Student: A tryptophan sits in a helix at this binding site, with phenylalanines and tyrosines nearby. The target is a TipAS antibiotic-recognition domain-containing protein from Planctomycetia, possibly just one domain of it.

The target sequence is: MNDAEIIPRSYQKWRECITVRCGFPLTRSFVTARLEELRNPKHPKTSEFAQKYGSEYLQQVISWFEQAERSAS

The starting nanobody is: QVQLVESGGGLVQAGGSLRLSCAASGSISSLARVGWYRQAPGKQRELVAVITSGGSTRYADSVEGRSTISSDNAKNTVYLQLSSLKPEDTAVYYCNAYRPLFLGFGVVYEYWGQGTQVTVSS

Predicted starting complex, target first:
Amino acid sequence: MNDAEIIPRSYQKWRECITVRCGFPLTRSFVTARLEELRNPKHPKTSEFAQKYGSEYLQQVISWFEQAERSAS
Amino acid sequence: QVQLVESGGGLVQAGGSLRLSCAASGSISSLARVGWYRQAPGKQRELVAVITSGGSTRYADSVEGRSTISSDNAKNTVYLQLSSLKPEDTAVYYCNAYRPLFLGFGVVYEYWGQGTQVTVSS
Repeated sequence: MNDAEIIPRSYQKWRECITVRCGFPLTRSFVTARLEELRNPKHPKTSEFAQKYGSEYLQQVISWFEQAERSAS
Repeated sequence: QVQLVESGGGLVQAGGSLRLSCAASGSISSLARVGWYRQAPGKQRELVAVITSGGSTRYADSVEGRSTISSDNAKNTVYLQLSSLKPEDTAVYYCNAYRPLFLGFGVVYEYWGQGTQVTVSS
């Protein structure tokens, strides 16, 4: 078995990476906190993420969190 | 970079106990989840137990009540204690872990160990 970086390319795979592989529940508080980070281009984590994966992928992740926000309890 | 190395497998009599170890070359505190899987000959790999960085644990039905997963951050090691072992527990046991690359954004690094053999004789 090989070690691998997993960069999800669909909502379902992204959701699996968060909830199953990392074990984070996609609660409203979790989603809100992540969106505050992601929407702040001066946040170091967000800046570094965009530098590594590109601004298009950053926007894609924001969209996935916004989709999850509609489903959050 | 994290490397996972399993140890503690071996031959044991039915009813006996073993403690499996998964040693990480990096800090296990950076890992969101560490899990143990097993694969018997001719069977699909199955989850045995998981522990999250927050300390939550989960067990497969087949080992619930007979297994305990725990972590020792000082030793960078996750343990799987198996007791009341049965011949059907015979398998290669693998350690698996996920490290979030940007905490909570959904990109992860996946790690697997090489496996350790557990053989339970009747």

How do they meet?

Tutor: Every structure and outcome here is a computed prediction, with no binding measurements behind it. Numbering is sequential along each chain, not by an antibody scheme. That tryptophan, the target's Trp14, hydrogen-bonds to the backbone of Phe105 in the binder's CDR3. This loop lies against the target's helices, then pairs with its N-terminal strand. Each mutant is built on and compared with the best design so far, the incumbent.

Student: What is your verdict on V107D: a help, a hindrance, or neither?

Tutor: A large hindrance to predicted binding. The binder's Val107 rests against target Ile7, Phe49 and Tyr53, and with aspartate no reliable complex emerges. Burying a charge among those hydrophobic groups is probably too costly.

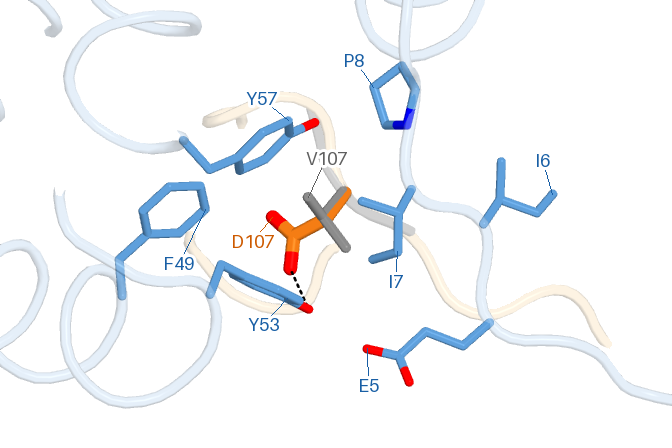
V107D beside target Ile7, Phe49 and Tyr53, with the old side chain gray, the new one orange and target residues blue. Throughout, dashed lines are the polar contacts of just the one model drawn; the description keeps to bonds found in a majority of the models.

Student: Is binding preserved in L103I/V108L/E110S?

Tutor: Preserved and improved, the prediction says, so this becomes the incumbent. Binder Ile103 retains the contact with target Phe24 and the backbone hydrogen bond to Lys45. Positions 108 and 110 still pair with the target backbone at Ile6 and Ala4, while the longer Leu108 also reaches Arg21 and Cys22. Extra packing may help, as may removing a negative charge near an acidic strand, but their shares cannot be separated.

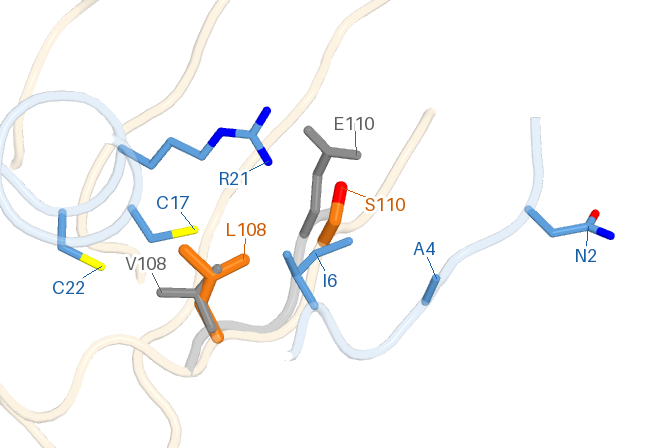
V108L and E110S with target Ala4, Ile6, Cys17, Arg21 and Cys22.

Student: Is A32V/R33L/G104D an upgrade over the incumbent?

Tutor: No, it is a steep predicted downgrade. In the binder's CDR1, Val32 loses alanine's contact with target Cys22, and Leu33 only grazes Arg21. Asp104 forms salt bridges with target Arg34 and Lys45, but sits near the like-charged Glu37 and against Phe24 and Phe30. The binder's Ile103 also loses its backbone hydrogen bond. The salt bridges apparently cannot offset the combined disruption.

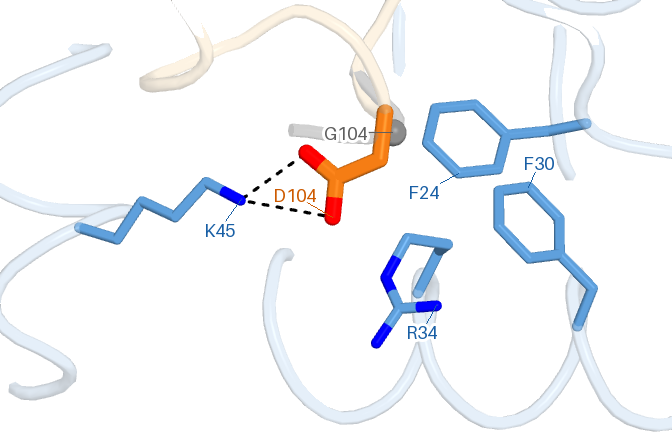
G104D among target Phe24, Phe30, Arg34 and Lys45.

Student: Does F102Y/S110D hurt binding?

Tutor: Yes, it is predicted to hurt badly. Binder Tyr102 keeps phenylalanine's contacts with target Lys45, Glu48, Phe49 and Tyr53 but lets go of Lys52, and Val107 parts from target Ile7. Asp110 keeps the strand pairing, yet brings negative charge back to a strand bearing Glu5, just after Asp3. Either substitution could be responsible.

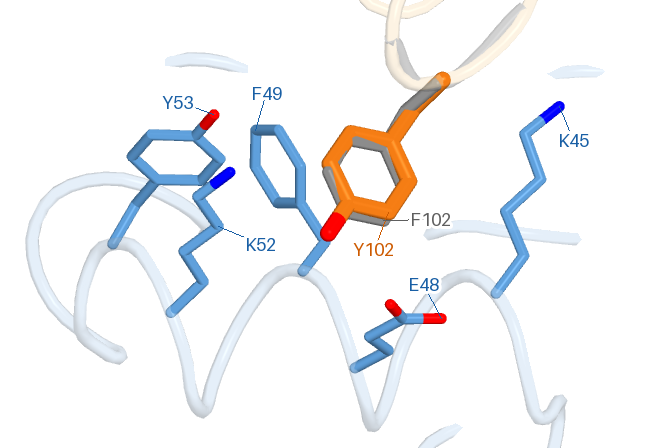
F102Y with target Lys45, Glu48, Phe49, Lys52 and Tyr53.

Student: Can I order R58K/S110D without worrying about losing binding?

Tutor: No, predicted binding drops sharply. Neither arginine nor lysine at binder position 58, in CDR2, holds a steady target contact here. Asp110 keeps serine's contacts, while binder Pro100 loses target Cys22. The contacts explain little, but S110D appearing in both this mutant and the previous one makes its charge a suspect.

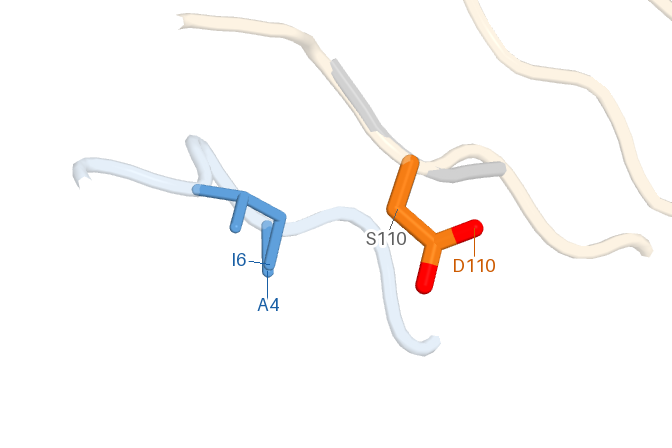
S110D beside target Ala4 and Ile6.

Student: True or false: F102A/F105G/S110T binds less tightly than the incumbent.

Tutor: True, and by a wide predicted margin. Binder Ala102 touches only target Phe49. Gly105 gives up the ring's packing against target Arg34, Glu37, Leu38, Lys45 and Phe49, along with the hydrogen bond to Trp14. Thr110 adds a hydrogen bond to the target's Ala4 backbone, but losing both aromatic rings probably overwhelms that.

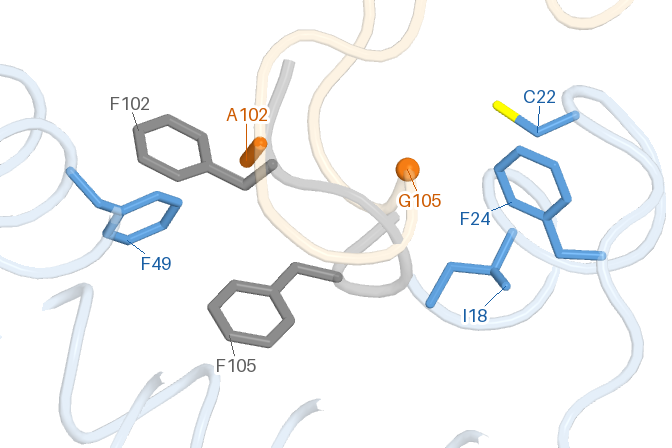
F105G and F102A near target Ile18, Cys22, Phe24 and Phe49, with the old binder laid onto the new pose.

Student: Would you call F105W/L108V a help, a hindrance, or neither?

Tutor: A hindrance, as modelled. Binder Trp105 keeps the backbone bond to target Trp14, hydrogen-bonds to Glu37 and reaches Thr46, but leaves Arg34. The shorter Val108 withdraws from target Cys17, Arg21 and Cys22. Binder Phe102 and Val107 also shed contacts, so the larger ring may be nudging the loop, although it is not tested alone.

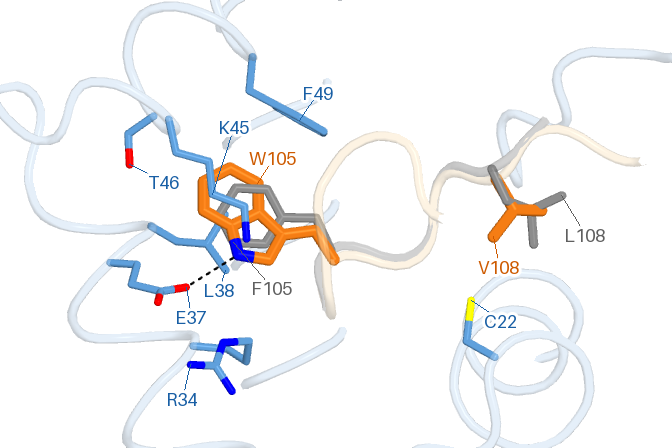
F105W and L108V with target Cys22, Arg34, Glu37, Leu38, Thr46 and Phe49.

Student: Does F102V/F105W preserve binding?

Tutor: No, predicted binding is greatly reduced. Binder Trp105 makes the same contacts as in the last mutant, while Val102 retains only target Lys45, and Ile103 loses its backbone hydrogen bond. A short, branched side chain seems unable to cover the surface from target Glu48 to Tyr53 as phenylalanine does.

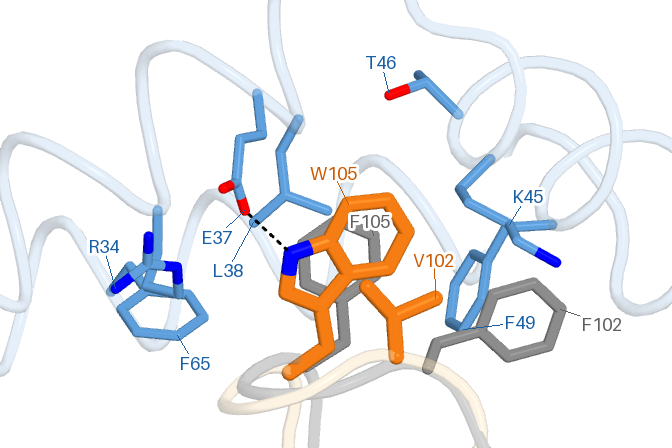
F105W and F102V with target Arg34, Glu37, Leu38, Lys45 and Phe49.

Student: Is R33S an upgrade?

Tutor: Yes, a predicted upgrade, and it joins the incumbent. The binder's Arg33 lies against target Arg21, pairing two positive side chains. Serine removes that charge and hydrogen-bonds to Arg21's backbone, which plausibly explains the gain. Elsewhere, binder Arg58 meets target Val20 and Ser110 adds a hydrogen bond to Ala4, though Pro100 and Leu108 lose some packing.

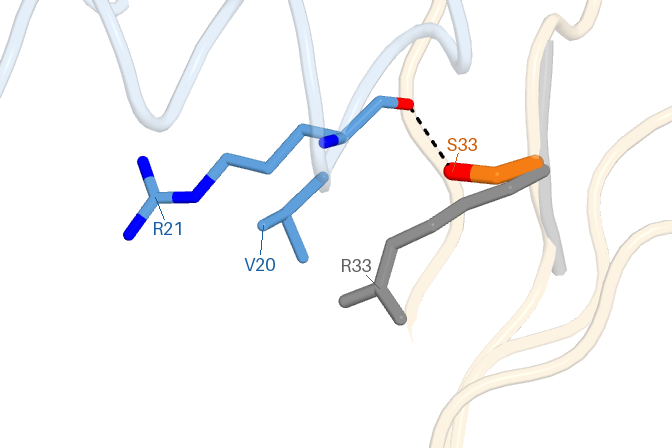
R33S beside target Val20 and Arg21.

Student: Does S33D hurt binding?

Tutor: Yes, severely, in the prediction. Binder Asp33 forms a salt bridge with target Arg21, but serine's hydrogen bond to the backbone disappears, and binder Arg58 leaves target Val20. Aspartate is costly to strip of water, and the new ion pair may not repay that.

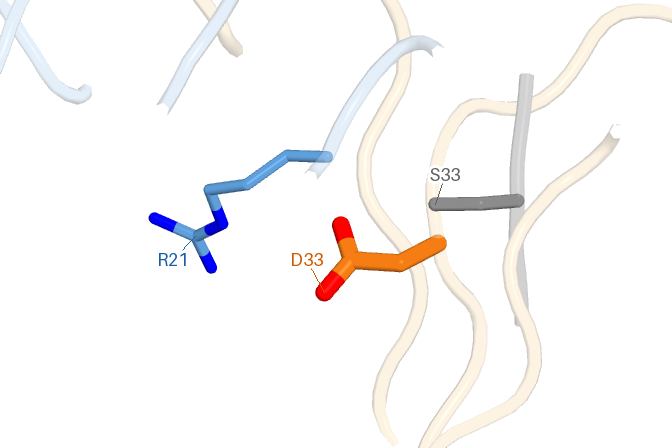
S33D beside target Arg21.

Student: Could I order G104F/G106F/Y109E without risking binding?

Tutor: No, expect a large drop. The binder's two glycines only brush the target. Phe104 now lies against target Leu38, Lys45, Thr46 and Phe49, largely Phe105's former territory, and Phe105 shifts to Cys22 and Phe24. Phe106 reaches in toward target Trp14, Val61 and Phe65. The added bulk seems to rearrange the loop. Meanwhile, binder Glu109 loses tyrosine's contacts with target Asp3 and Glu5, which could well repel it.

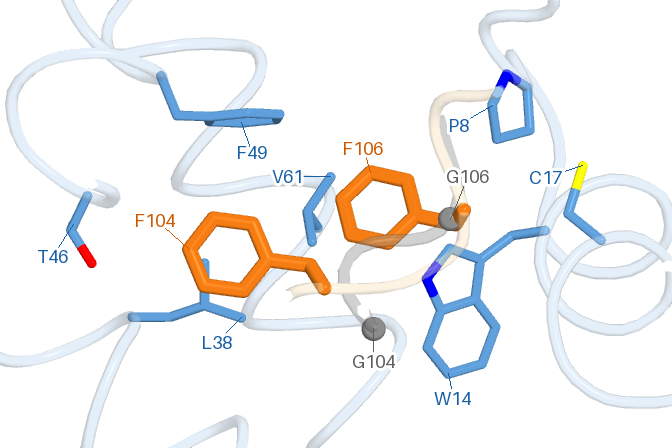
G106F and G104F among target Pro8, Trp14, Leu38, Phe49 and Val61.

Student: True or false: S33D/S110D binds less tightly than the incumbent.

Tutor: True, far less tightly by prediction. The binder's serines hydrogen-bond to the target backbone at Arg21 and Ala4, and with both replaced there is no dependable placement to inspect. That agrees with the earlier mutants carrying either aspartate.

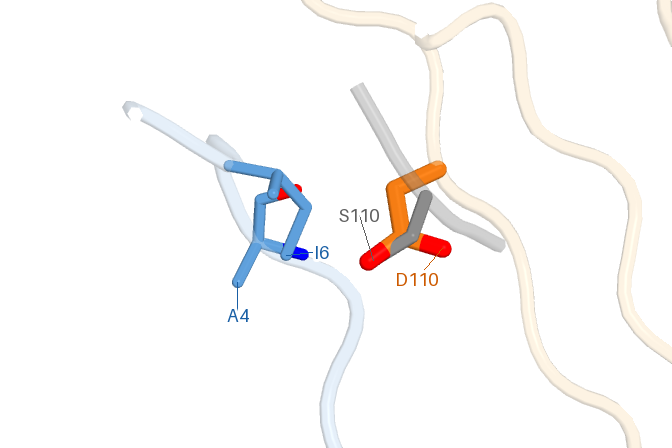
S110D near target Ala4 and Ile6, with the mutant laid onto the earlier design's pose.

Student: And your verdict on Y98W/F102L?

Tutor: A major predicted hindrance. In the incumbent, binder Tyr98 leans on target Arg21, and Phe102 spreads over Phe49, Tyr53 and their neighbours. This mutant finds no convincing pose, so contacts cannot assign blame. Leucine may lack the flat face needed at 102, or tryptophan may crowd position 98.

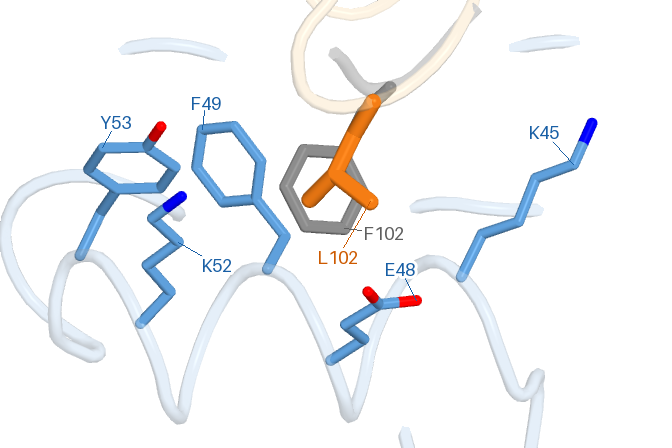
F102L with target Lys45, Glu48, Phe49, Lys52 and Tyr53.

Student: Is binding preserved with G106L?

Tutor: No, it falls steeply in the prediction. Binder Leu106 reaches target Trp14, Leu38, Val61 and Phe65, a good chemical match. However, binder Phe102 loses target Lys45, and Ile103 loses both Phe24 and its backbone bond to Lys45. This lone substitution suggests that glycine's small size or backbone freedom lets its neighbours sit properly.

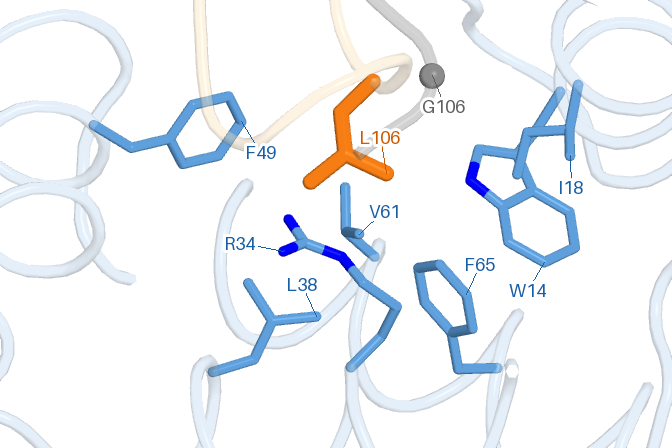
G106L among target Trp14, Leu38, Val61 and Phe65.

Student: Is S33R/G106P/L108I an upgrade on the incumbent?

Tutor: No, it is a large computed downgrade. Binder Arg33 trades serine's hydrogen bond to the target's Arg21 backbone for one to Val20, and restores the positive charge. Pro106 contacts target Pro8, Trp14, Phe49 and Val61, while binder Phe102 loses Phe49. Ile108 keeps leucine's contacts and adds target Ile6. I suspect the arginine and the rigid proline, given the earlier results at those positions.

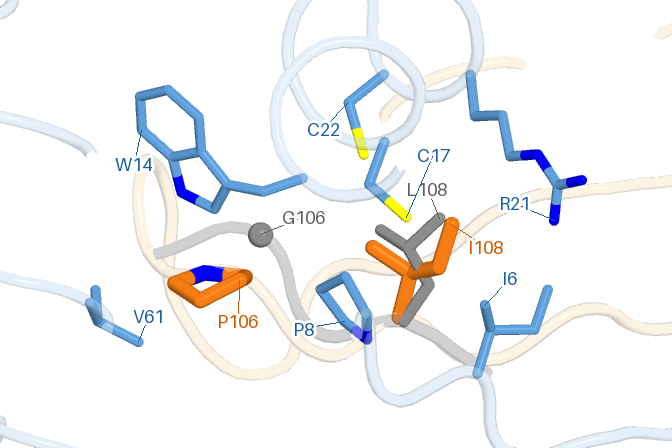
L108I and G106P with target Ile6, Pro8, Trp14, Cys17 and Val61.

Student: Does Y98E/Y109K hurt?

Tutor: Yes, it hurts predicted binding. Binder Glu98 turns tyrosine's packing on target Arg21 into a salt bridge. Lys109 touches target Glu5 but abandons Asp3 and Ala4. Binder Ser33 and Ser110 also lose their side-chain hydrogen bonds. The charges look complementary, yet they seem a poor exchange for the tyrosines' broad surfaces.

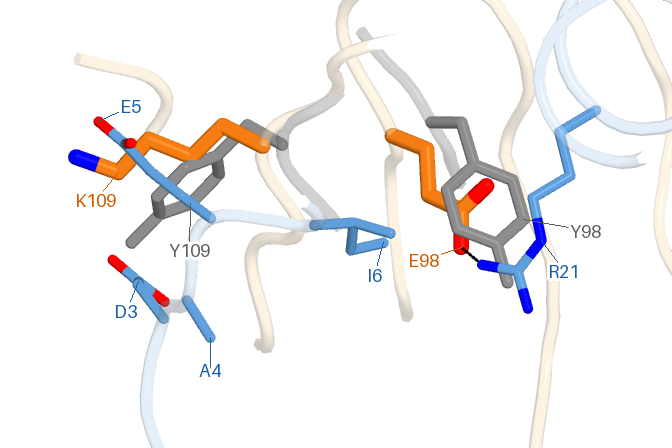
Y109K and Y98E with target Asp3, Ala4, Glu5, Ile6 and Arg21.

Student: Can I order L108V/S110V without fear of losing binding?

Tutor: Yes, binding is expected to improve, and both substitutions enter the incumbent. Binder Val108 gives up target Cys17, Arg21 and Cys22 but packs against Ile6. Val110 exchanges serine's side-chain hydrogen bond for packing on target Ala4, and binder Tyr98 gains a hydrogen bond to Arg21. The backbone pairing survives, and valine's preference for strands may steady it. Leucine's longer reach looks dispensable, which casts more suspicion on tryptophan in F105W/L108V.

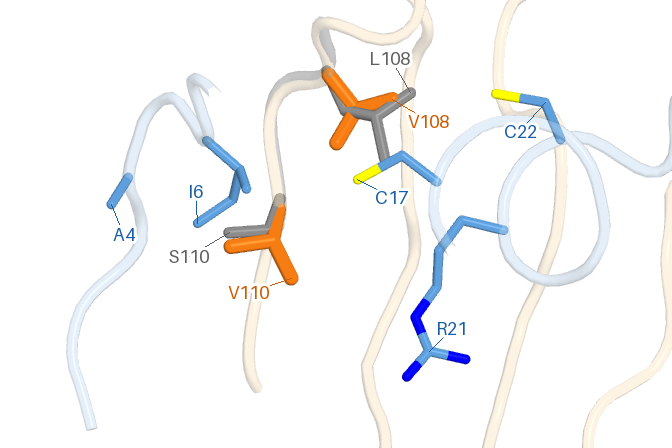
L108V and S110V with target Ala4, Ile6, Cys17, Arg21 and Cys22.

Student: True or false: A32W/G104V/V107L binds less tightly than the incumbent.

Tutor: True, with a large predicted loss. Binder Trp32 adds a hydrogen bond to the target's Cys22 backbone and reaches Phe24. Val104 meets target Arg34 and Phe65, and Leu107 keeps valine's partners. However, binder Tyr98 loses its hydrogen bond, Arg58 leaves target Val20, and Phe102 leaves Lys45. Three larger side chains may disturb the fit, though none can be singled out.

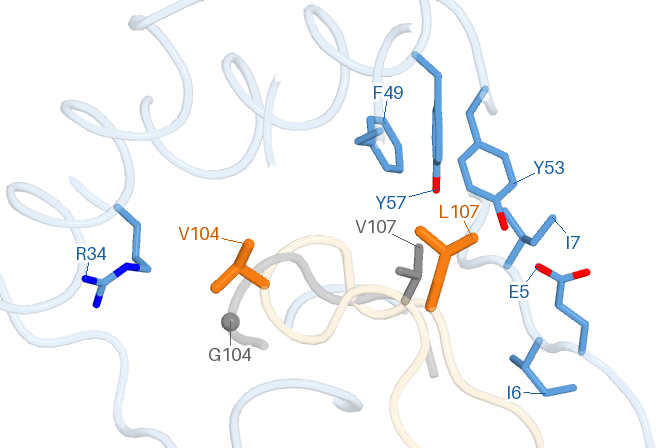
V107L and G104V with target Ile7, Arg34, Phe49 and Tyr53.

Student: How about G104F: a help, a hindrance, or neither?

Tutor: A predicted hindrance. The binder's new ring settles against target Phe24, Phe30 and Arg34, which glycine only skims. In exchange, binder Phe105 loses Arg34, and both Phe102's packing and Ile103's backbone bond with target Lys45 disappear. Filling this space apparently displaces more useful contacts.

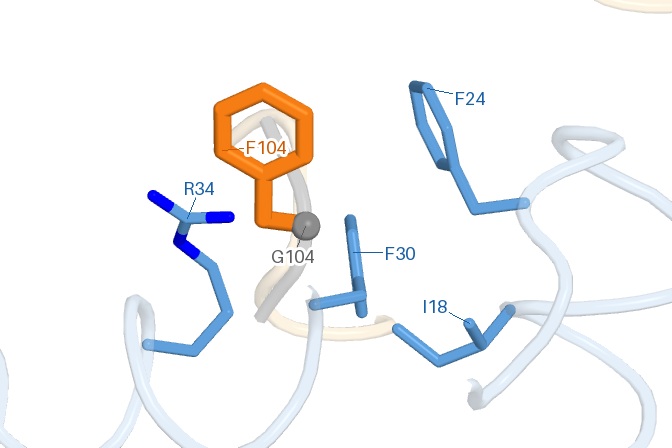
G104F among target Ile18, Phe24, Phe30 and Arg34.

Student: Which design comes out best overall?

Tutor: The one carrying R33S/L103I/E110V relative to the start, with position 108 back at valine. Its predicted binding is far better than the starting nanobody's, and its interface is modelled with confidence.

Its sequence is: QVQLVESGGGLVQAGGSLRLSCAASGSISSLASVGWYRQAPGKQRELVAVITSGGSTRYADSVEGRSTISSDNAKNTVYLQLSSLKPEDTAVYYCNAYRPLFIGFGVVYVYWGQGTQVTVSS

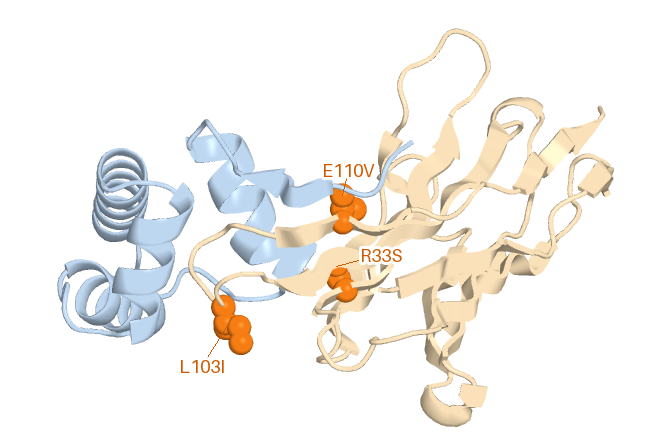
The final complex, with the target pale blue, the binder pale orange and side chains that differ from the start as orange spheres.

Student: So what does this target want from a binder?

Tutor: The predictions favor phenylalanines at binder positions 102 and 105, against the helical surface around target Lys45 and Phe49, with hydrophobic Val107 beside Ile7 and Tyr53. They favor glycines at binder 104 and 106, where larger residues gain contacts but unsettle their neighbours, and an aliphatic side chain at 103 against target Phe24.

Along the target's N-terminal strand, they favor backbone pairing through valines at binder 108 and 110, with Tyr109 between them. Near target Arg21 and Cys22, the preferred binder residues are a small Ala32, a neutral, hydrogen-bonding Ser33 and Tyr98, although several of these preferences rest on combined substitutions.

They argue against aspartate at binder 33, 107 and probably 110, against shrinking the two phenylalanines, and against adding a salt bridge or extra bulk at the expense of the loop's existing fit.